Interviewer: The site I want to discuss has an aspartate on a helix, directly after a leucine. It belongs to a glutamate synthase central-N domain-containing protein from Rhabditida, possibly just one domain of it, and the binder is a nanobody.

Target sequence: MMLSYLQVLKRTTYKGWRTKVIDIVYPTQHDSKGLVPALDRICSEACAAALDGYQVIVLSDRRVCRQLVAISPLLALGAVHQCLLKQQLRMKVAFSMIIYG

Starting nanobody: QVQLQESGGGLVQAGGSLRLSCAASGNTSSIYSMGWYRQAPGKEREFVAGIRKERTVYADSVKGRFTISRDNAKNTVYLQMNSLKPEDTAVYYCAASLKGSDDRYWGQGTQVTVSS

Predicted structure:
Amino acid sequence: MMLSYLQVLKRTTYKGWRTKVIDIVYPTQHDSKGLVPALDRICSEACAAALDGYQVIVLSDRRVCRQLVAISPLLALGAVHQCLLKQQLRMKVAFSMIIYG
Amino acid sequence: QVQLQESGGGLVQAGGSLRLSCAASGNTSSIYSMGWYRQAPGKEREFVAGIRKERTVYADSVKGRFTISRDNAKNTVYLQMNSLKPEDTAVYYCAASLKGSDDRYWGQGTQVTVSS
């Protein structure tokens, strides 16, 4: 799955496709109460990006730090996939994941 | 250059309604899509609703209560906000996405305050 997404991203960036990076992080202080609102934000940003004509959505945890905790990449991907399906926008975008250590 | 001017914000009681307007001027032919975002104190700016041609998209938190619409002749986008809740209190920003650009243009914002 992850390798396939990376291969798709490389091909799409070659053609000059527009890519939207969505950070899959939320404030550490929100703890468990921050997860659902963060998923809602990520889904809304994905829908906005698809509406705005982006062809590739990259879910990124690169901003993880002491103050920001990452959502499980698999959970974030599943949520965004389902949200885009509900809005009938799923076929307009491809996904990629960028995981930083 | 595109300029966006919001209007229609104010104070309203919970359960009430407000209609926000965003007039676009300047190089409006370059606009691809328009939408509304909001930012409550201490929170990040979040997407509320967007419109492109006849397609509309809503954040789950406002779906069924808010309606975005557009008057192409006036280059104006509206946000009808019904059944307002205190959680809707925020500065509401109009946004425009331009053709072929990652830049998003923002209005100055209009305050919406919903009292319980």
């Amino acid at each position: 799955m992850m390798l396939s997404y990376l291969q798709v991203l490389k091909r799409t960036t070659y053609k000059g496709w527009r890519t939207k990076v969505i950070d899959i992080v939320y404030p550490t202080q929100h703890d468990s109460k921050g997860l659902v609102p963060a998923l809602d934000r990520i889904c809304s940003e994905a829908c906005a990006a698809a509406l705005d004509g982006y062809q590739v959505i990259v879910l990124s945890d690169r901003r993880v730090c002491r103050q920001l905790v990452a959502i499980s990449p698999l959970l974030a991907l599943g949520a965004v996939h389902q949200c885009l399906l509900k809005q009938q926008l799923r076929m307009k975008v491809a996904f990629s994941m960028i995981i930083y250590g | 250059q595109v300029q966006l001017q919001e209007s229609g914000g104010g104070l309203v009681q919970a359960g009430g309604s407000l209609r926000l307007s965003c007039a676009a001027s300047g190089n409006t032919s370059s606009i691809y899509s328009m939408g509304w975002y909001r930012q409550a104190p201490g929170k990040e700016r979040e997407f509320v609703a967007g419109i492109r041609k006849e397609r509309t998209v809503y954040a789950d938190s406002v779906k069924g209560r808010f309606t975005i619409s557009r008057d192409n002749a006036k280059n104006t986008v509206y946000l009808q906000m019904n059944s307002l809740k205190p959680e809707d209190t925020a500065v509401y920003y109009c946004a425009a996405s331009l053709k072929g650009s990652d830049d998003r243009y923002w209005g100055q914002g209009t305050q919406v305050t919903v009292s319980s």

How does the nanobody meet that aspartate?

Designer: Every structure and binding effect here is a computed prediction, not a measurement. Numbering runs sequentially along each chain, with no antibody scheme. The aspartate is the target's Asp52, approached by the binder's CDR1 and CDR3 loops. CDR2 covers the target's Leu51, while CDR3 also reaches the target's Arg18 on a strand.

Interviewer: The first mutant changes the binder's Tyr32 to Asn in CDR1 and Ser97 to Lys in CDR3. Both original residues rest on the target's Asp52, and the tyrosine also on Gly53. Is binding tightened or loosened?

Designer: Seemingly neither, in the prediction. Asn32 hydrogen-bonds to the backbone of Asp52. Lys97 lies against Asp52 and hydrogen-bonds to the target's Tyr54, but nears the positive Arg18. Gains and costs may cancel, and the starting design remains the running best.

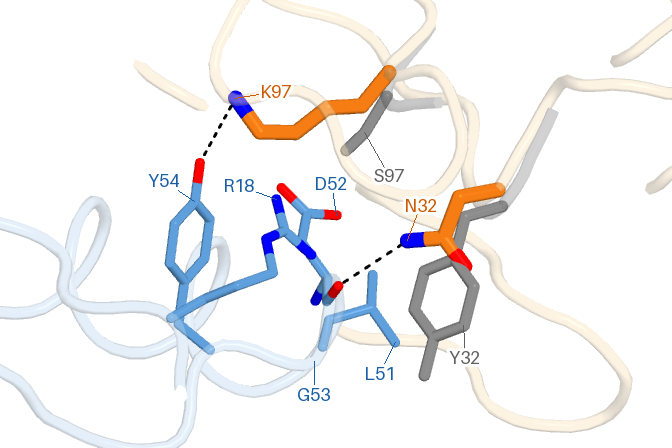
Tyr32 to Asn and Ser97 to Lys by Arg18, Asp52 and Tyr54, with old side chains gray, new ones orange and target residues blue. Only one of the repeated predictions is pictured each time, with dashes for its possible hydrogen bonds; a bond that most other predictions lack is treated as absent in the text.

Interviewer: In CDR2, Val57 sits against the target's Cys47 and Leu51. Is the Val57 to Ala mutant going to bind worse?

Designer: No, it is predicted to bind better, and becomes the running best. Ala57 keeps only the Leu51 contact, and the binder loses a little contact elsewhere. That doesn't explain the gain, though a smaller side chain may fit more easily against the helix.

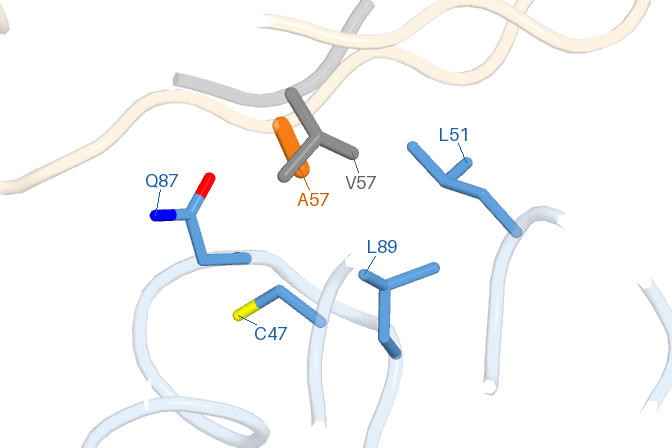
Val57 to Ala beside the target's Cys47 and Leu51.

Interviewer: Next door, Tyr58 hydrogen-bonds through its backbone to the target's Gln87. Does Tyr58 to Val retain less affinity than the running best?

Designer: No, predicted affinity is about the same. The bond survives, as it needs no particular side chain, and the binder's Ala57 now touches Gln87. Tyr58 stays.

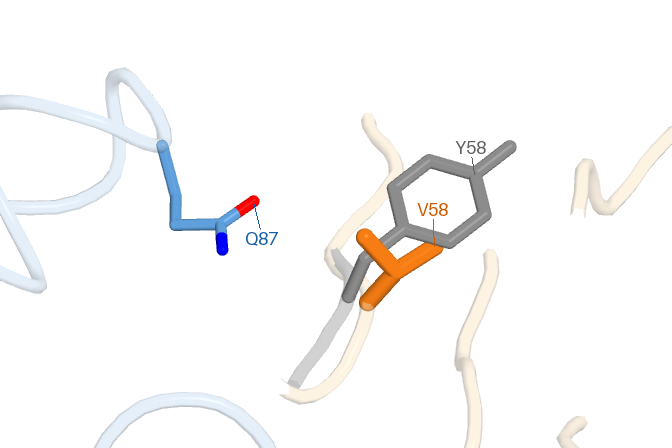
Tyr58 to Val beside the target's Gln87.

Interviewer: In CDR3, Ser101 makes a backbone hydrogen bond to the target's Arg18. Would Ser101 to Gln leave it binding any differently?

Designer: No, essentially no differently in the model. Gln101 makes the same bond and its longer side chain adds no contact, so the edit isn't kept.

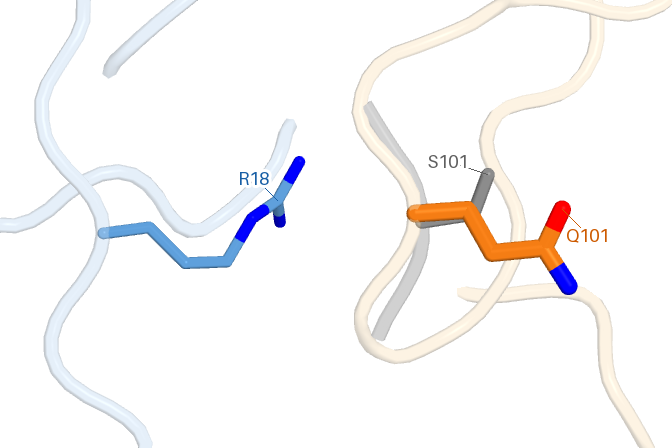
Ser101 to Gln beside the target's Arg18.

Interviewer: Imagine Ala57 to Arg with Asp102 to Glu. The alanine touches the target's Leu51. The aspartate, in CDR3, forms a salt bridge with the target's Arg18, and both hydrogen-bonds to and leans on its Tyr54. How would affinity compare?

Designer: Predicted affinity is far lower, and the binder can't be placed reliably. Arginine may crowd the helix, or the longer glutamate may misplace its charge. Either could be responsible, and both are dropped.

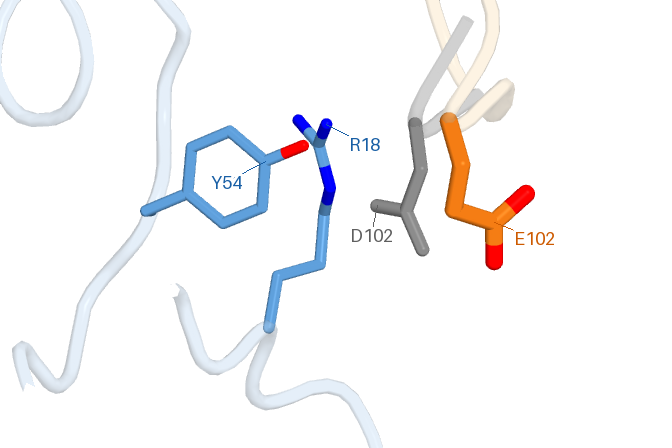
Asp102 to Glu by the target's Arg18 and Tyr54, overlaid on the earlier pose.

Interviewer: Arg55 in CDR2 hydrogen-bonds to the backbone of the target's Gln88, near its Lys92. Arg104 in CDR3 forms a salt bridge with the target's Asp52, near its Lys20. Does Arg55 to Ser with Arg104 to Lys strengthen binding?

Designer: Yes, it strengthens predicted binding, and both edits join the running best. Ser55 only grazes the target's Leu51, Leu89 and Lys92, while Lys104 keeps the salt bridge. Two close approaches between positive charges disappear, which probably helps, though neither edit can claim the credit alone.

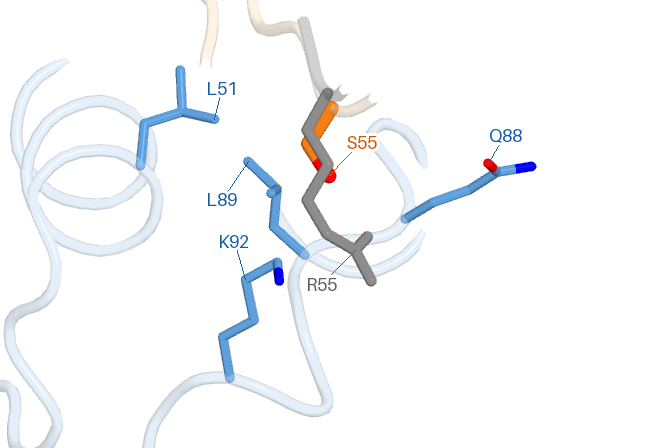
Arg55 to Ser near the target's Leu51, Gln88, Leu89 and Lys92.

Interviewer: Gly50 in CDR2 just brushes the target's Leu51, and Gly100 in CDR3 its Arg18. With Gly50 to Ala and Gly100 to Met, is binding tightened or loosened?

Designer: Greatly loosened, by the look of the prediction, so both glycines stay. Ala50 presses on Leu51, Met100 finds no lasting partner, and the binder's Asp102 loses its hydrogen bond to the target's Tyr54. One or both positions may need glycine's small size or backbone freedom.

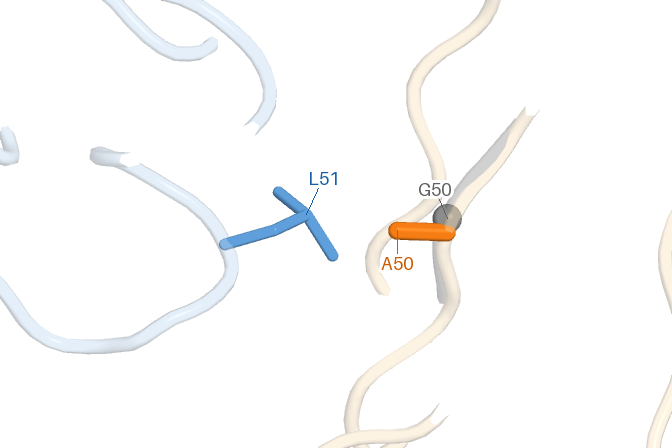
Gly50 to Ala beside the target's Leu51.

Interviewer: In CDR1, Thr28 has no stable contact, while Tyr32 covers the target's Asp52 and Gly53. Is Thr28 to Ile with Tyr32 to Phe going to bind worse?

Designer: No, about equally, as computed. Ile28 stays off the target and Phe32 covers the same pair, so the hydroxyl looks dispensable. The binder's Arg52 settles on the target's Leu51 but approaches its Lys92. Neither edit is kept.

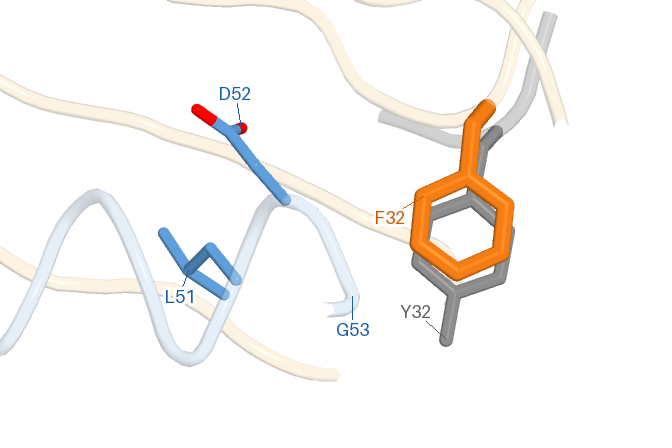
Tyr32 to Phe by the target's Leu51, Asp52 and Gly53.

Interviewer: Ser33 in CDR1 hydrogen-bonds to the target's Asp52, and Asp102 holds its Arg18 and Tyr54. Does Ser33 to Arg with Asp102 to Phe retain less affinity?

Designer: Yes, far less is predicted, with no dependable binding position, so the pair is rejected. Phenylalanine cannot form a salt bridge, and arginine needs much more room than serine. This mutant can't separate those possible costs.

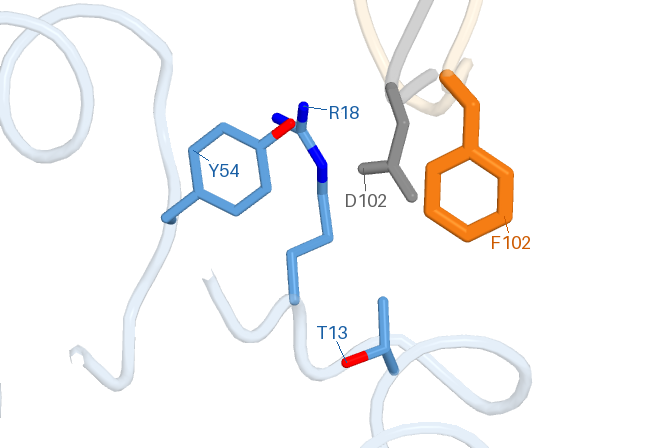
Asp102 to Phe by the target's Thr13, Arg18 and Tyr54, overlaid on the earlier pose.

Interviewer: The binder's Arg52, in CDR2, skims the target's Leu51, and Lys104 pairs with the target's Asp52. Would Arg52 to Lys with Lys104 to Val change binding?

Designer: Yes, it is expected to bind much more weakly, and no convincing complex emerges. Valine removes the charge that meets Asp52, a plausible cause, but the other edit may contribute. Both are discarded.

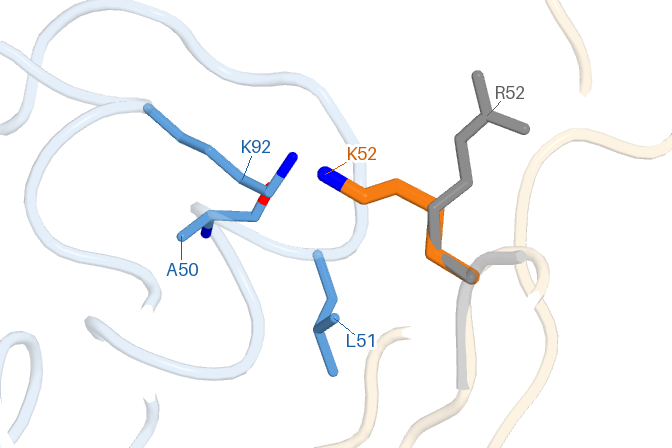
Arg52 to Lys by the target's Ala50, Leu51 and Lys92, overlaid on the earlier pose.

Interviewer: Imagine instead Arg52 to Met with Ala57 to Tyr. Both original residues meet the target's Leu51, the arginine only lightly. How would affinity compare?

Designer: Far lower than the running best in the prediction, again with uncertain placement. A ring at 57 may not fit, consistent with alanine beating valine, although losing the binder's Arg52 could matter too. Neither goes forward.

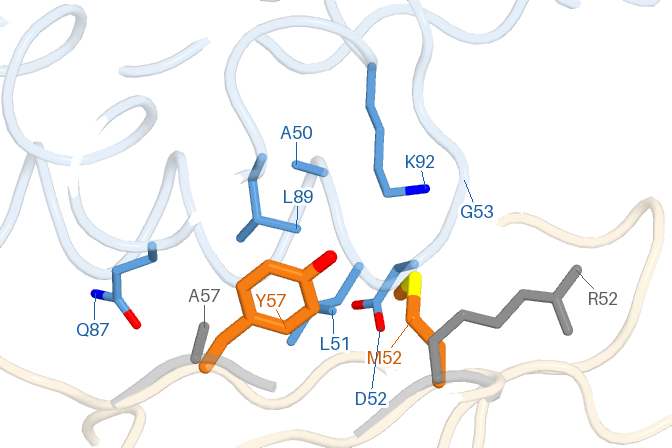
Arg52 to Met and Ala57 to Tyr around the target's Leu51, Gln87 and Leu89, overlaid on the earlier pose.

Interviewer: Ser55 grazes the target's Leu51, Leu89 and Lys92, and Tyr58 has its backbone bond to Gln87. Does Ser55 to Gln with Tyr58 to Trp strengthen binding?

Designer: Yes, modelled binding strengthens, making this the running best. Gln55 lies against all three residues, and Trp58 keeps the bond while resting on Gln87. The binder's Arg52 and Ala57 also settle on the target's Leu51 and Cys47, respectively. Together the edits seem to seat CDR2 more fully without adding charge.

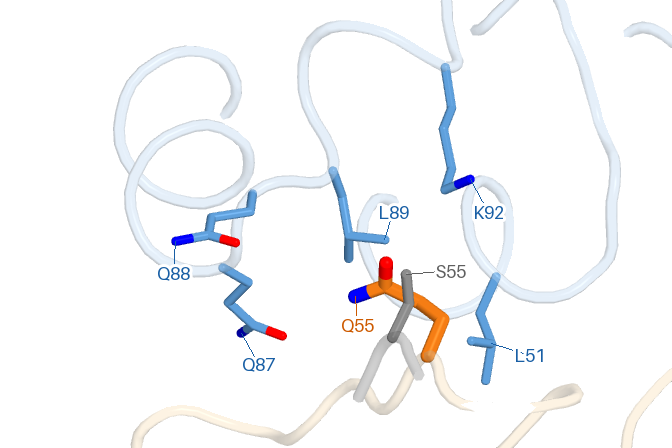
Ser55 to Gln among the target's Leu51, Leu89 and Lys92.

Interviewer: Take Ser33 to Arg alone, replacing the serine that hydrogen-bonds to the target's Asp52. Is binding tightened or loosened?

Designer: Sharply loosened, the prediction says. Arg33 does form a salt bridge with Asp52 and touches the target's Leu51, but the binder's Ser97 loses its packing against Asp52. The bulk probably disturbs a close fit, which an attractive charge doesn't repay. Ser33 stays.

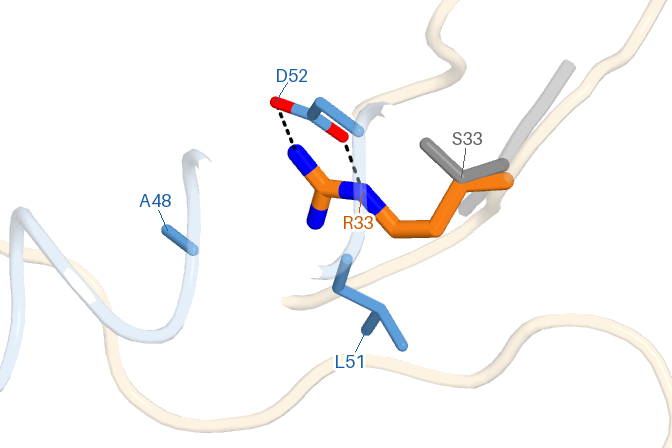
Ser33 to Arg by the target's Ala48, Leu51 and Asp52.

Interviewer: Gln55 lies on the target's Leu51, Leu89 and Lys92, and Trp58 on its Gln87. Is Gln55 to Ile with Trp58 to Leu going to bind worse?

Designer: Yes, far worse in the model, so both are dropped. Ile55 misses Leu89, Leu58 keeps only the backbone bond, and the binder's Ala57 leaves the target's Cys47. Shape seems to count for more here than hydrophobicity alone.

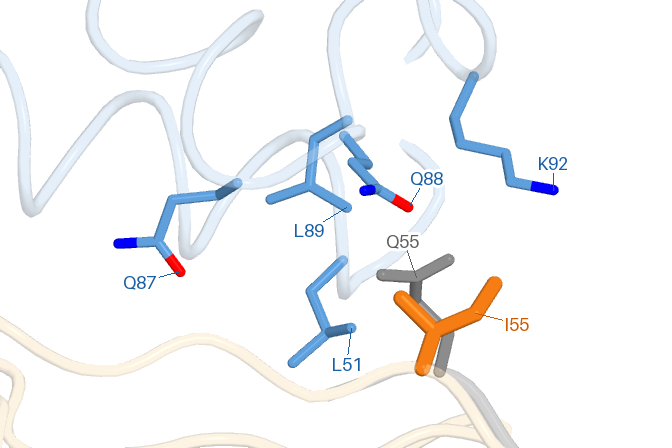
Gln55 to Ile by the target's Leu51, Leu89 and Lys92.

Interviewer: Does Tyr32 to Leu with Gln55 to Tyr retain less affinity? Tyr32 covers the target's Asp52 and Gly53, and Gln55 spans its Leu51, Leu89 and Lys92.

Designer: Yes, it is predicted to retain less. Leu32 loses Gly53. Tyr55 gains a hydrogen bond to Lys92 but gives up Leu51, and the binder's Ala57 again leaves Cys47. The lost packing likely outweighs the new bond, and the running best stands.

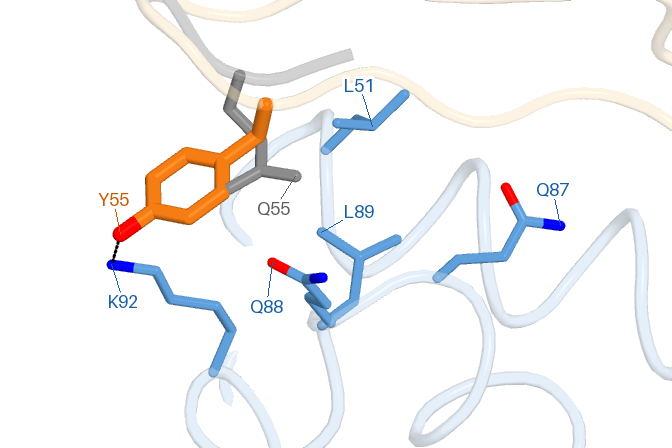
Gln55 to Tyr by the target's Leu51, Leu89 and Lys92.

Interviewer: Thr56 in CDR2 hardly reaches the target's Leu51 and Gln87, while Asp102 engages its Arg18 and Tyr54. Would Thr56 to Phe with Asp102 to Tyr change binding?

Designer: Yes, computed binding is much weaker, so neither is kept. Phe56 stays marginal. Tyr102 lies on the target's Thr13, Arg18 and Tyr54 without the salt bridge or hydrogen bond, and the binder's Ser97 loses a hydrogen bond to Asp52. I suspect the missing polar contacts, though the edits aren't separated.

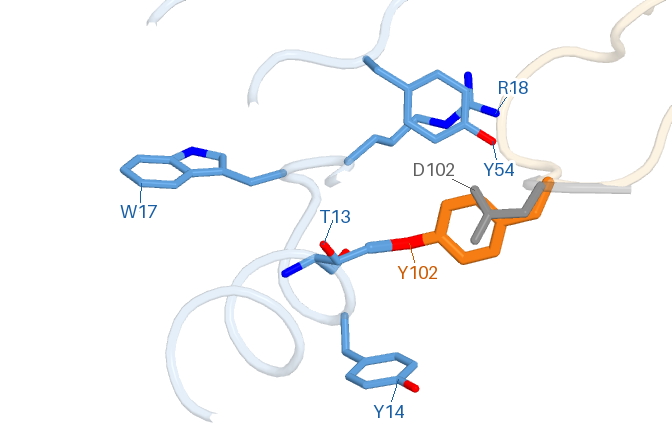
Asp102 to Tyr by the target's Thr13, Arg18 and Tyr54.

Interviewer: Imagine the only difference is Ser33 to Lys, at the hydrogen bond to the target's Asp52. How would affinity compare?

Designer: Much lower, as predicted, and the binder finds no trustworthy position. With arginine also faring badly alone, this spot appears to have no use for a long positive side chain. Serine remains.

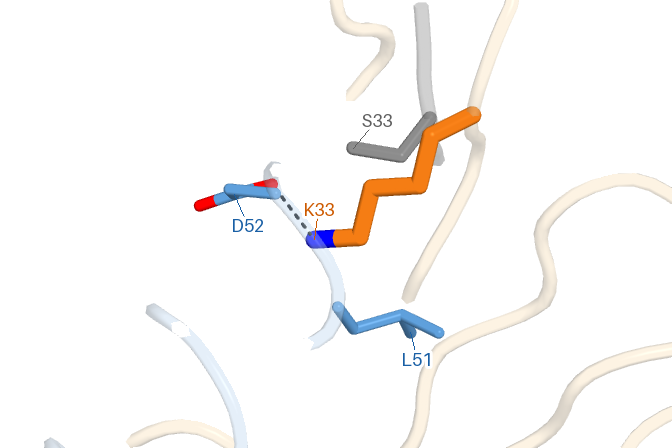
Ser33 to Lys by the target's Leu51 and Asp52, overlaid on the earlier pose.

Interviewer: Does Trp58 to Thr with Asp102 to Trp strengthen binding? The original residues hold the target's Gln87 and its Arg18 and Tyr54, respectively.

Designer: No, predicted binding gets far weaker, and both are rejected. Thr58 keeps just the backbone bond, Trp102 merely rests on Arg18, and the binder's Ala57 loses the target's Cys47 and Leu51. Both ends of the interface seem to suffer.

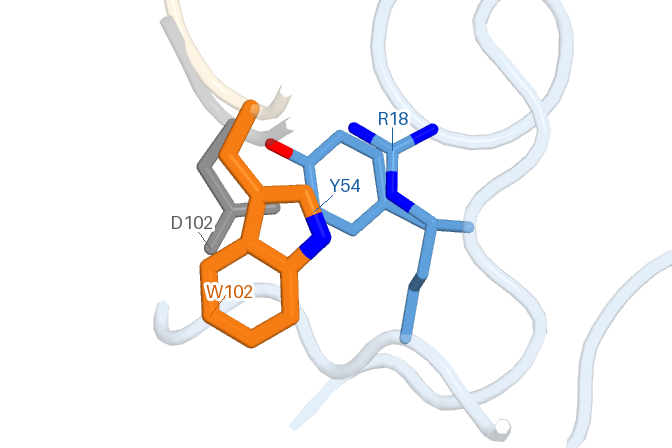
Asp102 to Trp by the target's Arg18 and Tyr54.

Interviewer: Gln55 spans the target's Leu51, Leu89 and Lys92, and Thr56 skims its Leu51 and Gln87. With Gln55 to Trp and Thr56 to Asp, is binding tightened or loosened?

Designer: Greatly loosened in the model, and the binder shifts. Trp55 lands on the target's Lys92 and Val93, while Asp56 has no steady partner. The binder's Phe47 gains Leu51, but Ala57 and Trp58 lose their packing. The large ring may pull CDR2 out of place, though the aspartate could share the blame. Neither is kept.

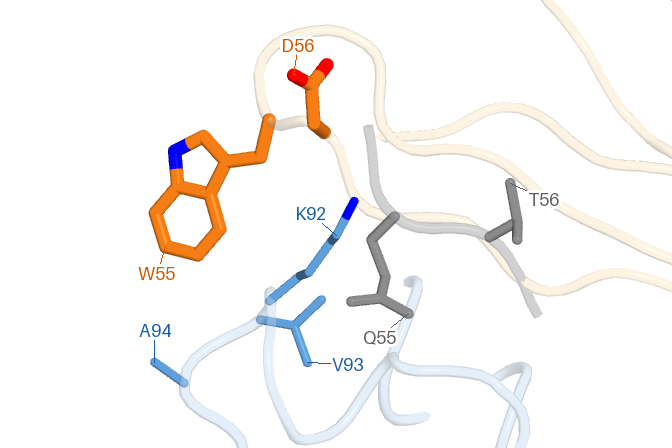
Gln55 to Trp and Thr56 to Asp by the target's Lys92, Val93 and Ala94, with the old binder overlaid on the new pose.

Interviewer: Which design is best overall?

Designer: The one that differs from the start by Arg55 to Gln, Val57 to Ala, Tyr58 to Trp and Arg104 to Lys. It is predicted to bind far better than the start, with a confidently modelled interface.

Final nanobody: QVQLQESGGGLVQAGGSLRLSCAASGNTSSIYSMGWYRQAPGKEREFVAGIRKEQTAWADSVKGRFTISRDNAKNTVYLQMNSLKPEDTAVYYCAASLKGSDDKYWGQGTQVTVSS

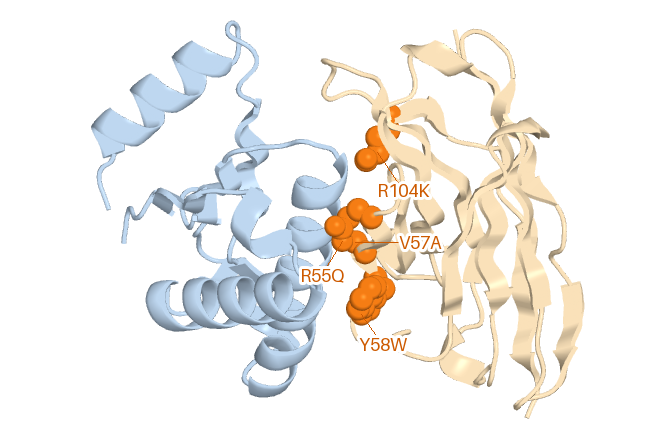
The final complex, with the target pale blue, the binder pale orange and side chains that differ from the start as orange spheres.

Interviewer: So what does this target want from a binder?

Designer: Around the target's Asp52, the predictions favor small hydrogen-bonding serines at binder positions 33 and 97, a positive charge at 104, and tyrosine or phenylalanine at 32. For the target's Arg18 and Tyr54 they favor aspartate at 102, although every replacement there comes with a second edit. Position 101 works through its backbone.

Along the helix bearing the target's Leu51, they favor a small alanine at 57, with the binder's Arg52 and framework Phe47 retained. Neutral glutamine at 55 with tryptophan at 58 suits the patch formed by the target's Gln87, Leu89 and Lys92.

The clearest thing to avoid is a long positive side chain at 33. On the evidence of paired edits, the predictions also disfavor bulk at 57, isoleucine or large rings at 55, positive charge near the target's Lys92, removing the charge at 102 or 104, and replacing both Gly50 and Gly100.